The target was maltose acetyltransferase from Corynebacterium, possibly a single domain of it, and the binder was a 118-residue nanobody. All structures here were modelled, so every effect on binding is a prediction, not a measurement.

Target sequence: MIASAGWEIAHPIVVGKQAWLGAGVIVLPGVTIGERAVIGAGSVVTHDIPDDTIAYGNPARVIRTANPHTTYEL

Starting nanobody: QVQLVESGGGLVQAGGSLRLSCAASRSDFSIDAFGWYRQAPGKQRELVADIIVGIPPRYADSVKGRFTIARDNAKNTAYLQMNSLKPEDTAVYYCNAISLRGGRRELWGQGTQVTVSS

Modelled complex:
Amino acid sequence: MIASAGWEIAHPIVVGKQAWLGAGVIVLPGVTIGERAVIGAGSVVTHDIPDDTIAYGNPARVIRTANPHTTYEL
Amino acid sequence: QVQLVESGGGLVQAGGSLRLSCAASRSDFSIDAFGWYRQAPGKQRELVADIIVGIPPRYADSVKGRFTIARDNAKNTAYLQMNSLKPEDTAVYYCNAISLRGGRRELWGQGTQVTVSS
């Protein structure tokens, strides 16, 4: 039997509607970023991030929930 | 042990300004997020503004354009500049800080009263 060493397995990345990712965010394979989630700049996302949360760091961890009655100052 | 020390509250007439300060008692304590919350009598505590590392500052819709949050990383201190104050801004204002170093730790200040008279 001849075995192939070039075999690949896909681990999709899912980014929910209205998610916001800061500059330089790295998302690992297989991660889901929830709807309206906010990922701080420079973060490394290694695990799923729930909907309506704010995460930061390496590894990214949830800091707070997103508040629907708040607005970012850009 | 780290504590948050709030200052700058008081009585002010409508249209006036106040500046709240919130200092962490240790400068070597890593803070990843500062926030200001407020609670009026008979109401739930609500987020007023926060500043999270790597994310633009956030404001409650009711204070946007009037309040500004800032932080001084060297002093481990957050500020809330409150302009154009209204009677509905009357509340106890609480500082909140979150550190992610070594696990998530959340700190609350004792609160400072802000009273806006008409």

Residues are numbered sequentially along each chain, without an antibody numbering scheme.

In the starting model, the nanobody's CDR2 and the framework after it ran alongside the target's C-terminal stretch, with backbone hydrogen bonds from P57, Y59 and D61 to target E73, T71 and H69. Binder I55 and P56 rested against a patch that included target W20, V38 and Y72. Nearby, binder I52 and the CDR3 residues I98 and L100 gathered around target I63, while target R64 formed a salt bridge with binder D50 and a hydrogen bond with binder N96.

## Round 1: Y59W/R104V

With Y59W/R104V, the nanobody was predicted to grip the target worse than the starting design, which remained the lead. In CDR2, Y59 had bonded to the backbone of target T71 and leaned on E73. In CDR3, R104 had hydrogen-bonded to the backbone of target I63. The variant could not be placed reliably. Valine cannot make that side-chain bond and tryptophan needs more room than tyrosine, so either could have been responsible.

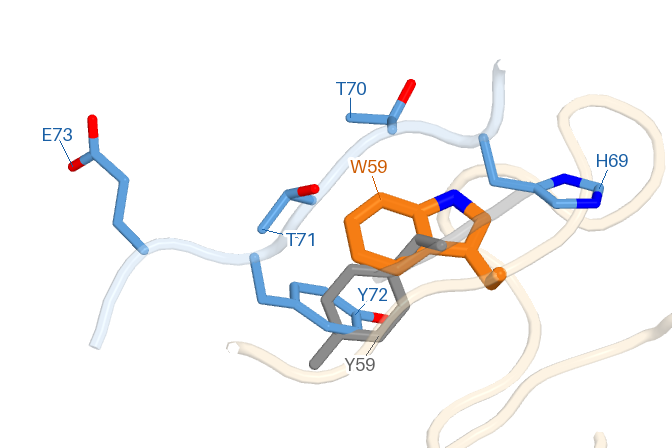
Y59W beside target T71, Y72 and E73, with the old side chain in gray, the new one in orange and target residues in blue. Each close-up shows one of several predicted models, with close polar atoms joined by dashes; the text follows the consensus of the predictions, so the two can differ.

## Round 2: G103L

For the G103L variant, the computed strength of binding persisted, and the mutation was not kept. Glycine and leucine at this CDR3 position both only grazed target R61, so the added side chain found little to bury. Neighbouring binder G102 gained a backbone hydrogen bond to R61, without evident benefit.

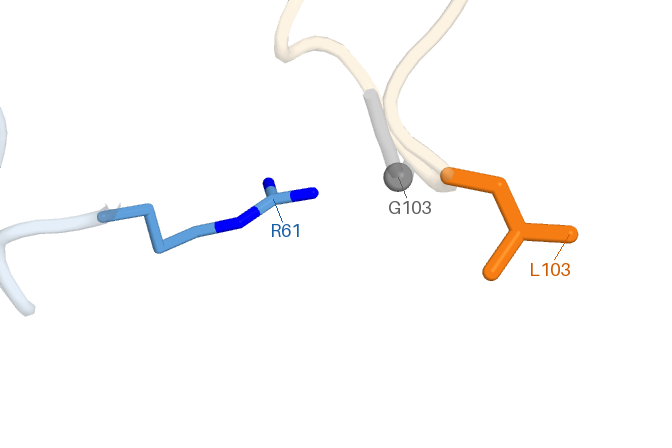
G103L near target R61.

## Round 3: R58K

On R58K, predicted binding suffered, and the lead stood. In CDR2, R58 had lain against target I54, T70 and Y72 and hydrogen-bonded to T70, close to the like charge of target R64. Lysine gave no dependable binding mode. It may have kept the repulsion while fitting its surroundings less well.

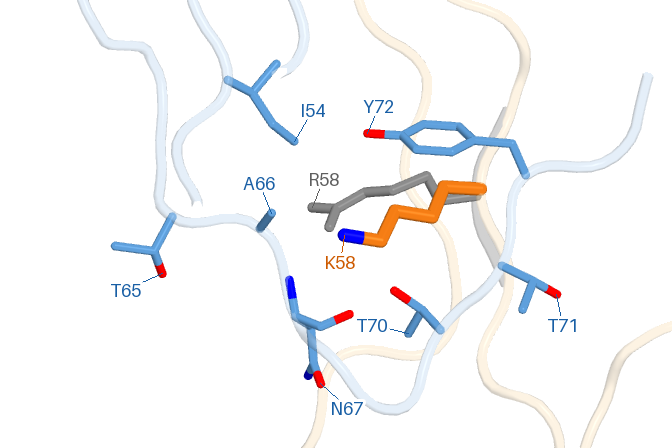
R58K among target I54, T70 and Y72.

## Round 4: D50Q

The D50Q variant was modelled as a far weaker binder than the current lead and was dropped. D50, in CDR2, had sat against target R64 and formed a salt bridge with it. With glutamine, no convincing complex emerged. A neutral amide can hydrogen-bond but cannot balance arginine's charge, which suggested that this ion pair anchored the interface.

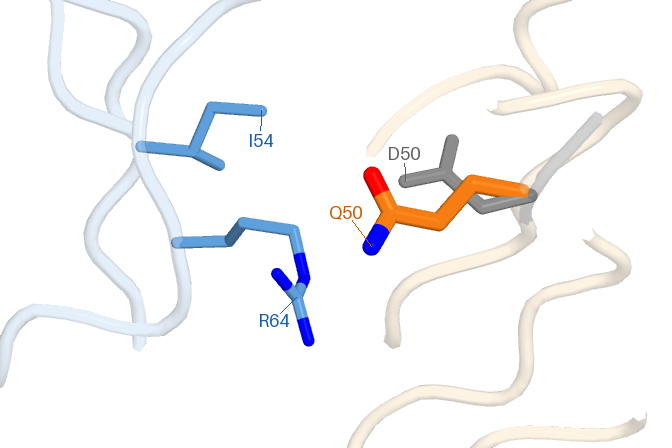
D50Q beside target R64 and I54.

## Round 5: P57I/G103L

The P57I/G103L variant was expected to show stronger binding than the current lead, and it took over. In CDR2, I57 kept proline's backbone pairing with target E73, while L103 again only brushed target R61. Binder I55 gained contact with target I54, and the G102 bond to R61 reappeared.

Because G103L alone had been neutral, P57I was the likelier source of the gain. Replacing proline frees the backbone and supplies an amide hydrogen, which may have suited a segment paired with the target's main chain.

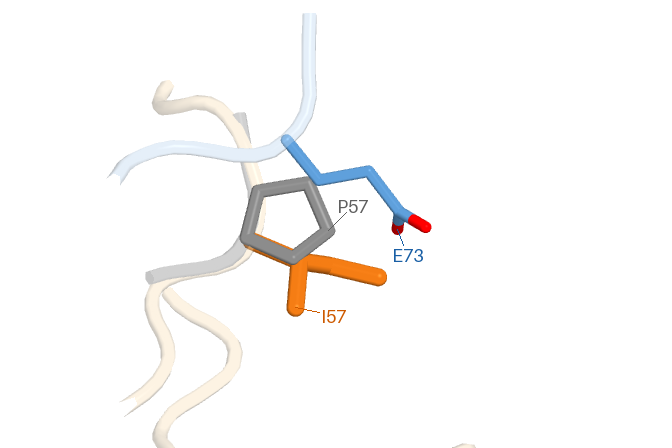
P57I alongside target E73.

## Round 6: I52E

With I52E, the modelled grip on the target was worse, and isoleucine stayed. I52, in CDR2, had nestled against target I54 and I63. Glutamate still touched I63 and made a salt bridge to R64, but lost I54. The ion pair apparently did not repay putting a charge between hydrophobic side chains, especially with binder D50 already partnering R64.

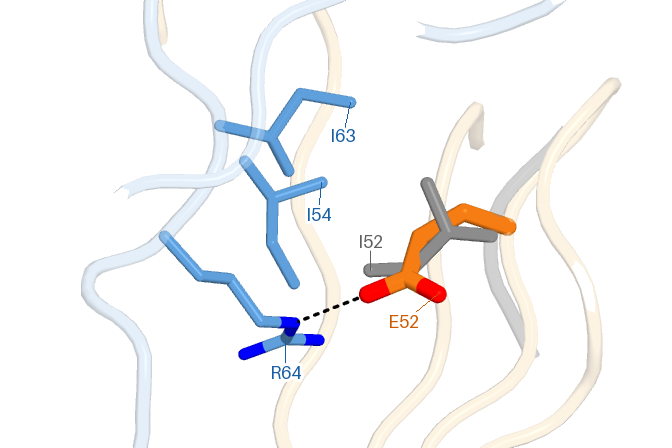
I52E near target I54, I63 and R64.

## Round 7: V53P/R105T

For V53P/R105T, predicted binding held level, and neither mutation was carried forward. Proline rested on target Y56 as valine had, consistent with a CDR2 site that accepts a small nonpolar side chain. CDR3 position 105 had no lasting contact with the target as either arginine or threonine. Binder I52 picked up a contact with target R64.

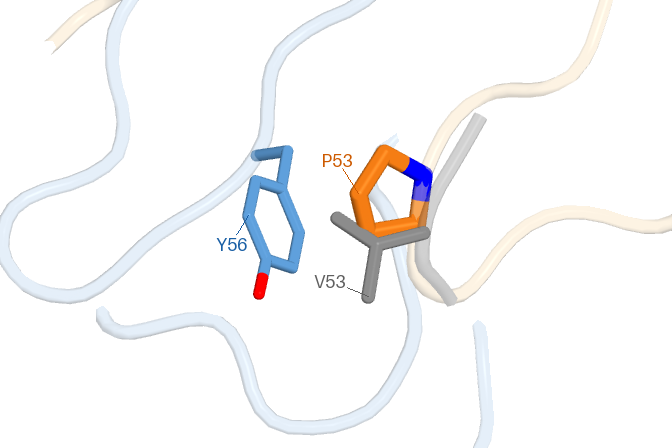
V53P against target Y56.

## Round 8: I98V

Computed binding was essentially unaffected by I98V, so the lead kept I98. The shorter CDR3 side chain still met target I63 but no longer reached R64. Packing also thinned between binder D50 and target R64, binder I52 and target I63, and binder P56 and target L74. These losses cost little, perhaps because position 98 still offered I63 a hydrophobic partner.

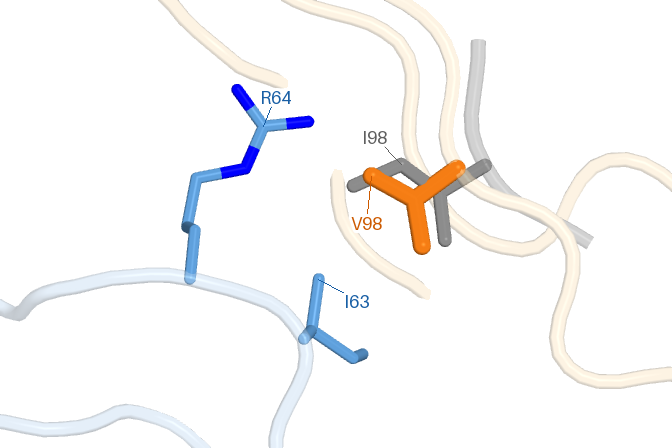
I98V beside target I63 and R64.

## Round 9: R104F

The R104F variant was predicted to be a far weaker binder than the current lead and was set aside. R104 had been hydrogen-bonding to the backbone of target V62 and I63, and the phenylalanine variant found no trustworthy position on the target. Exposed backbone carbonyls suit a long hydrogen-bond donor, which an aromatic ring cannot replace. The same loss could have contributed in round 1.

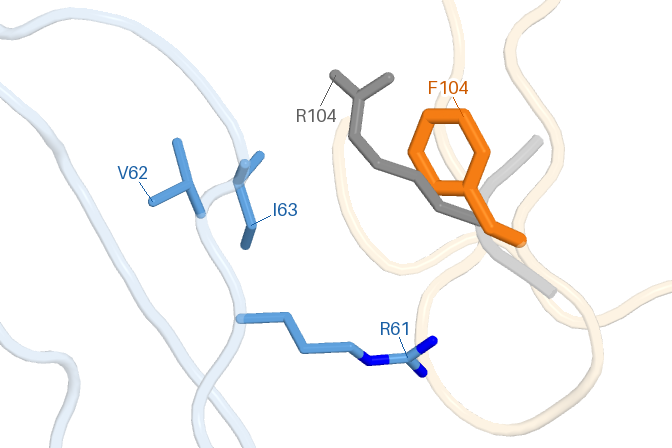
R104F near target R61, V62 and I63, with the variant laid onto the earlier design's pose.

## Round 10: F34M

F34M was expected to bind more strongly than the current lead, and it became the new lead. This CDR1 position made only glancing contact with target R64 before and after. The differences lay elsewhere: binder I52 gained contact with R64, binder N96 added a backbone hydrogen bond to it, and binder R58 came off target T70. Flexible methionine may have let its neighbours settle around R64.

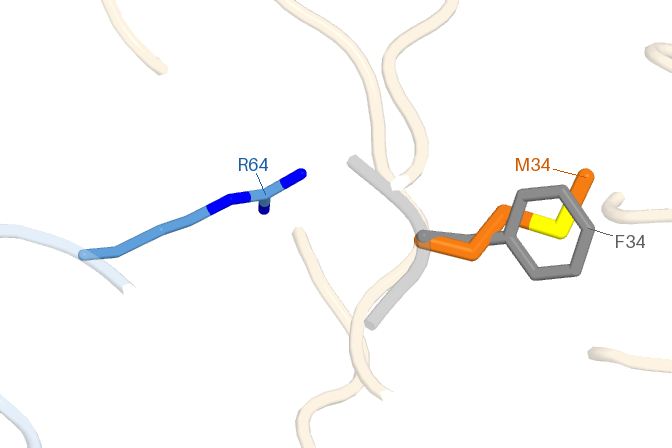
F34M near target R64.

## Round 11: P56E/L100M

With P56E/L100M, the predicted grip was far worse, and both mutations were discarded. In CDR2, P56 had contacted target W20, Y72 and L74, whereas glutamate retained only L74. In CDR3, methionine preserved leucine's backbone bond to target R61 and its packing against R61 and I63. Target R64 gained a hydrogen bond from binder Y37 but lost the I52 contact and the N96 backbone bond.

Trading a nonpolar ring for a charge beside aromatic residues looked the more likely cause, though neither mutation was tested alone.

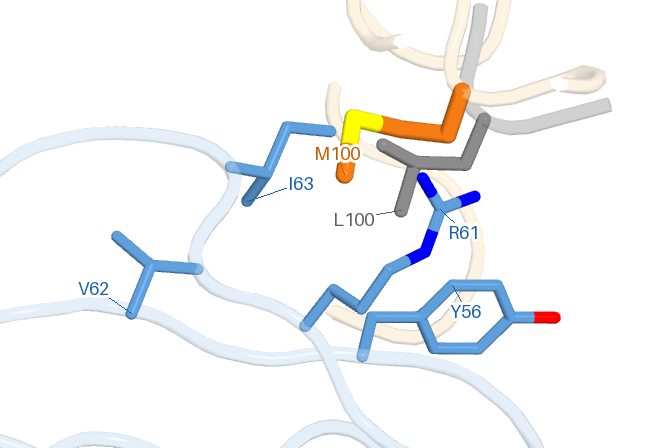
L100M near target Y56, R61 and I63.

## Round 12: I55V

For the I55V variant, the predicted strength of binding grew, and it replaced the lead. I55, in CDR2, had touched target W20, V38, I54 and Y72, while valine kept only V38 and Y72. The contacts did not explain the gain, although the smaller side chain may have fitted this hydrophobic patch with less strain.

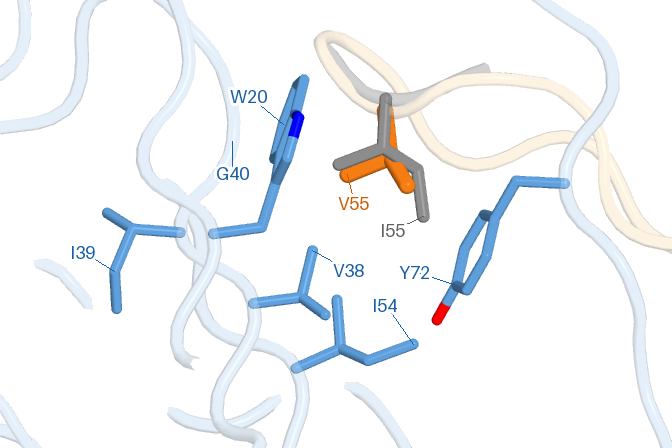
I55V among target W20, V38, I54 and Y72.

## Round 13: I98Q/L100Q

Modelled binding suffered with I98Q/L100Q, and the lead was unchanged. Q98 kept target I63 but lost R64. Q100 gave up the backbone bond to target R61 and only skimmed Y56, R61 and I63. Binder D32 gained contact with Y56, but binder G102 lost its bond to R61, and the D50–R64 and I52–I63 packing disappeared. Polar amides presumably covered I63 less well than aliphatic side chains, though their separate effects were unresolved.

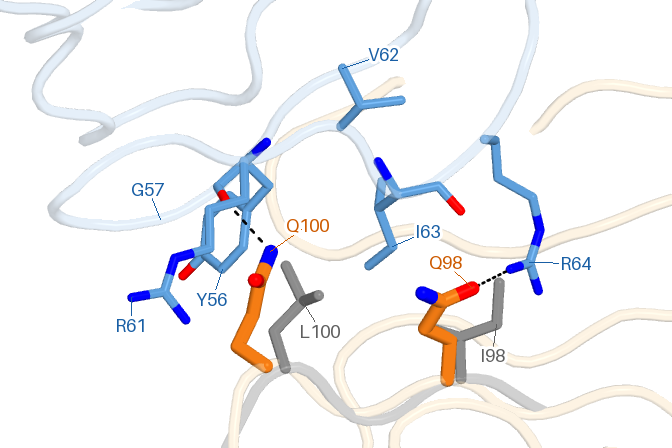
I98Q/L100Q near target Y56, R61, I63 and R64.

## Round 14: G35L

The G35L variant was computed to be a far weaker binder than the current lead and was not adopted. Glycine at this CDR1 position had scarcely met target R64, and leucine pressed against it. Meanwhile binder A33 and I52 lost contact with target I63, and binder D50 no longer packed against R64. The added bulk seemed to crowd space that R64 needed.

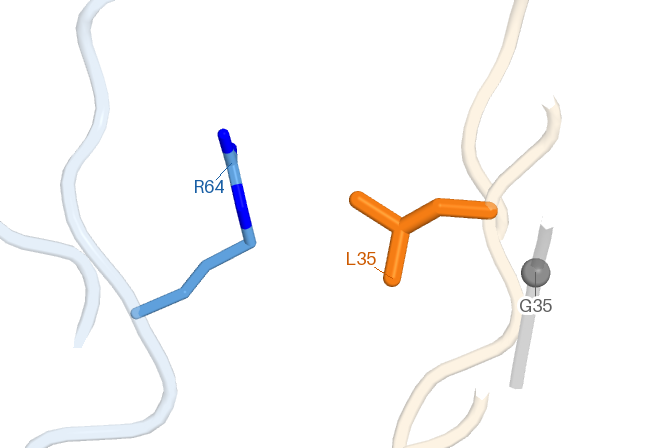
G35L beside target R64.

## Round 15: R58S

R58S was expected to bind on par with the current lead, which retained arginine. Serine kept the contact with target Y72, shedding both a hydrogen bond to the T65 backbone and the like-charge approach to R64. Binder Y37 gained a bond to R64, and binder D61 lost contact with target T70.

Lost bonding and relieved repulsion may have cancelled. That would fit the lysine of round 3, which kept the charge without arginine's bonding geometry, although it was tried on an earlier lead.

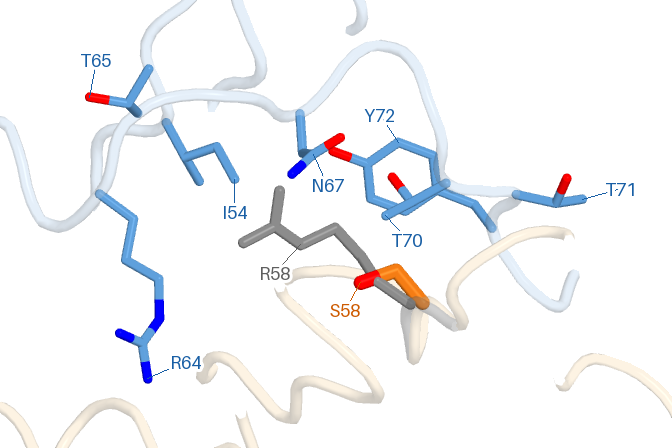
R58S near target R64, T65 and Y72.

## Round 16: R101E/G102Y

With R101E/G102Y, the nanobody was predicted to hold the target less well, and the pair was dropped. In CDR3, R101 had been at the fringe of target R61 and G102 had bonded to it through the backbone. Neither replacement engaged the target consistently, despite glutamate's complementary charge. Binder R104 lost its bond to target I63, and the A33–I63 and D50–R64 packing went too, while binder Y37 gained a bond to R64. The loop may have changed shape, possibly through losing glycine's flexibility.

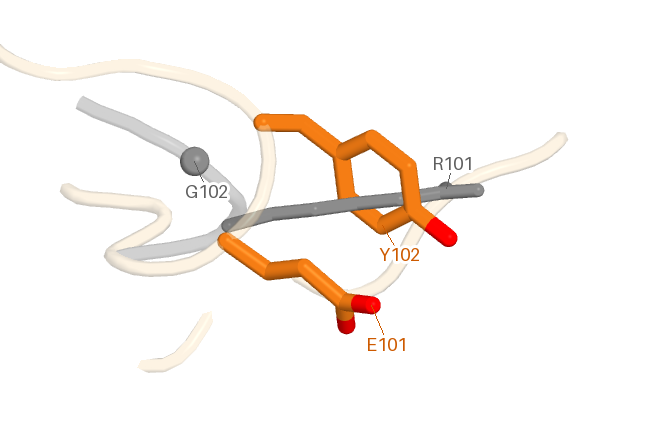
R101E/G102Y, with no target residue close enough to be drawn.

## Round 17: G35Q

For G35Q, the computed strength of binding shrank sharply, and glycine stayed. Glutamine made only marginal contact with target R64, yet the same packing vanished as with leucine: binder A33 and I52 against target I63, and binder D50 against R64. Similar damage from polar and nonpolar side chains pointed to size as the problem.

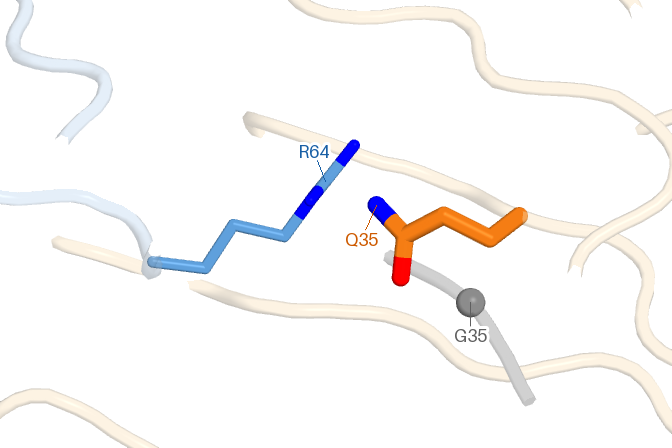
G35Q near target R64.

## What the target favored

The best design was the lead from round 12, carrying F34M/I55V/P57I/G103L. It was predicted to bind far better than the start, with moderate confidence in the modelled interface.

Final nanobody: QVQLVESGGGLVQAGGSLRLSCAASRSDFSIDAMGWYRQAPGKQRELVADIIVGVPIRYADSVKGRFTIARDNAKNTAYLQMNSLKPEDTAVYYCNAISLRGLRRELWGQGTQVTVSS

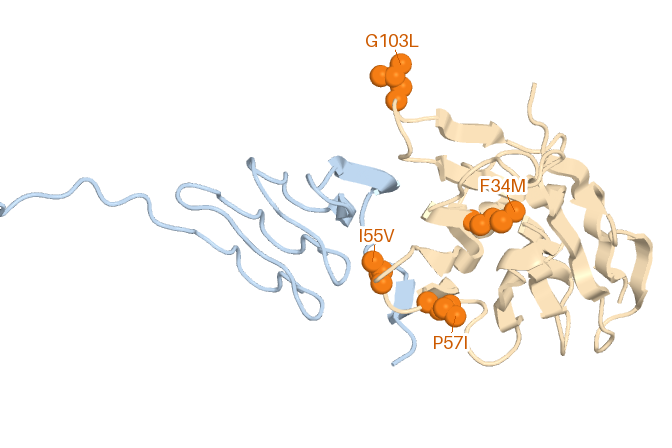
The whole final complex, with the target in pale blue, the binder in pale orange and the side chains that differ from the start as orange spheres.

Around target R64, the predictions favored aspartate at binder position 50 for the salt bridge, glycine at 35 to leave room, and methionine over phenylalanine at 34. Around target I63, they favored aliphatic side chains at binder 52, 98 and 100, with arginine at 104 to bond to the target's backbone.

On the target's W20/V38/Y72 patch, compact nonpolar residues fared best: valine at binder 55 and probably proline at 56. Backbone pairing of binder 57, 59 and 61 with the target's C-terminal stretch remained in the final model, with isoleucine apparently preferable to proline at 57. Binder positions 53, 103 and 105 tolerated the changes tried, and 58 accepted serine.

The predictions argued against neutralizing D50, adding bulk at 35, placing lysine at 58, removing the donor at 104, altering the R101/G102 pair together, or putting charged or polar groups against the hydrophobic patches, even when a new salt bridge came with them.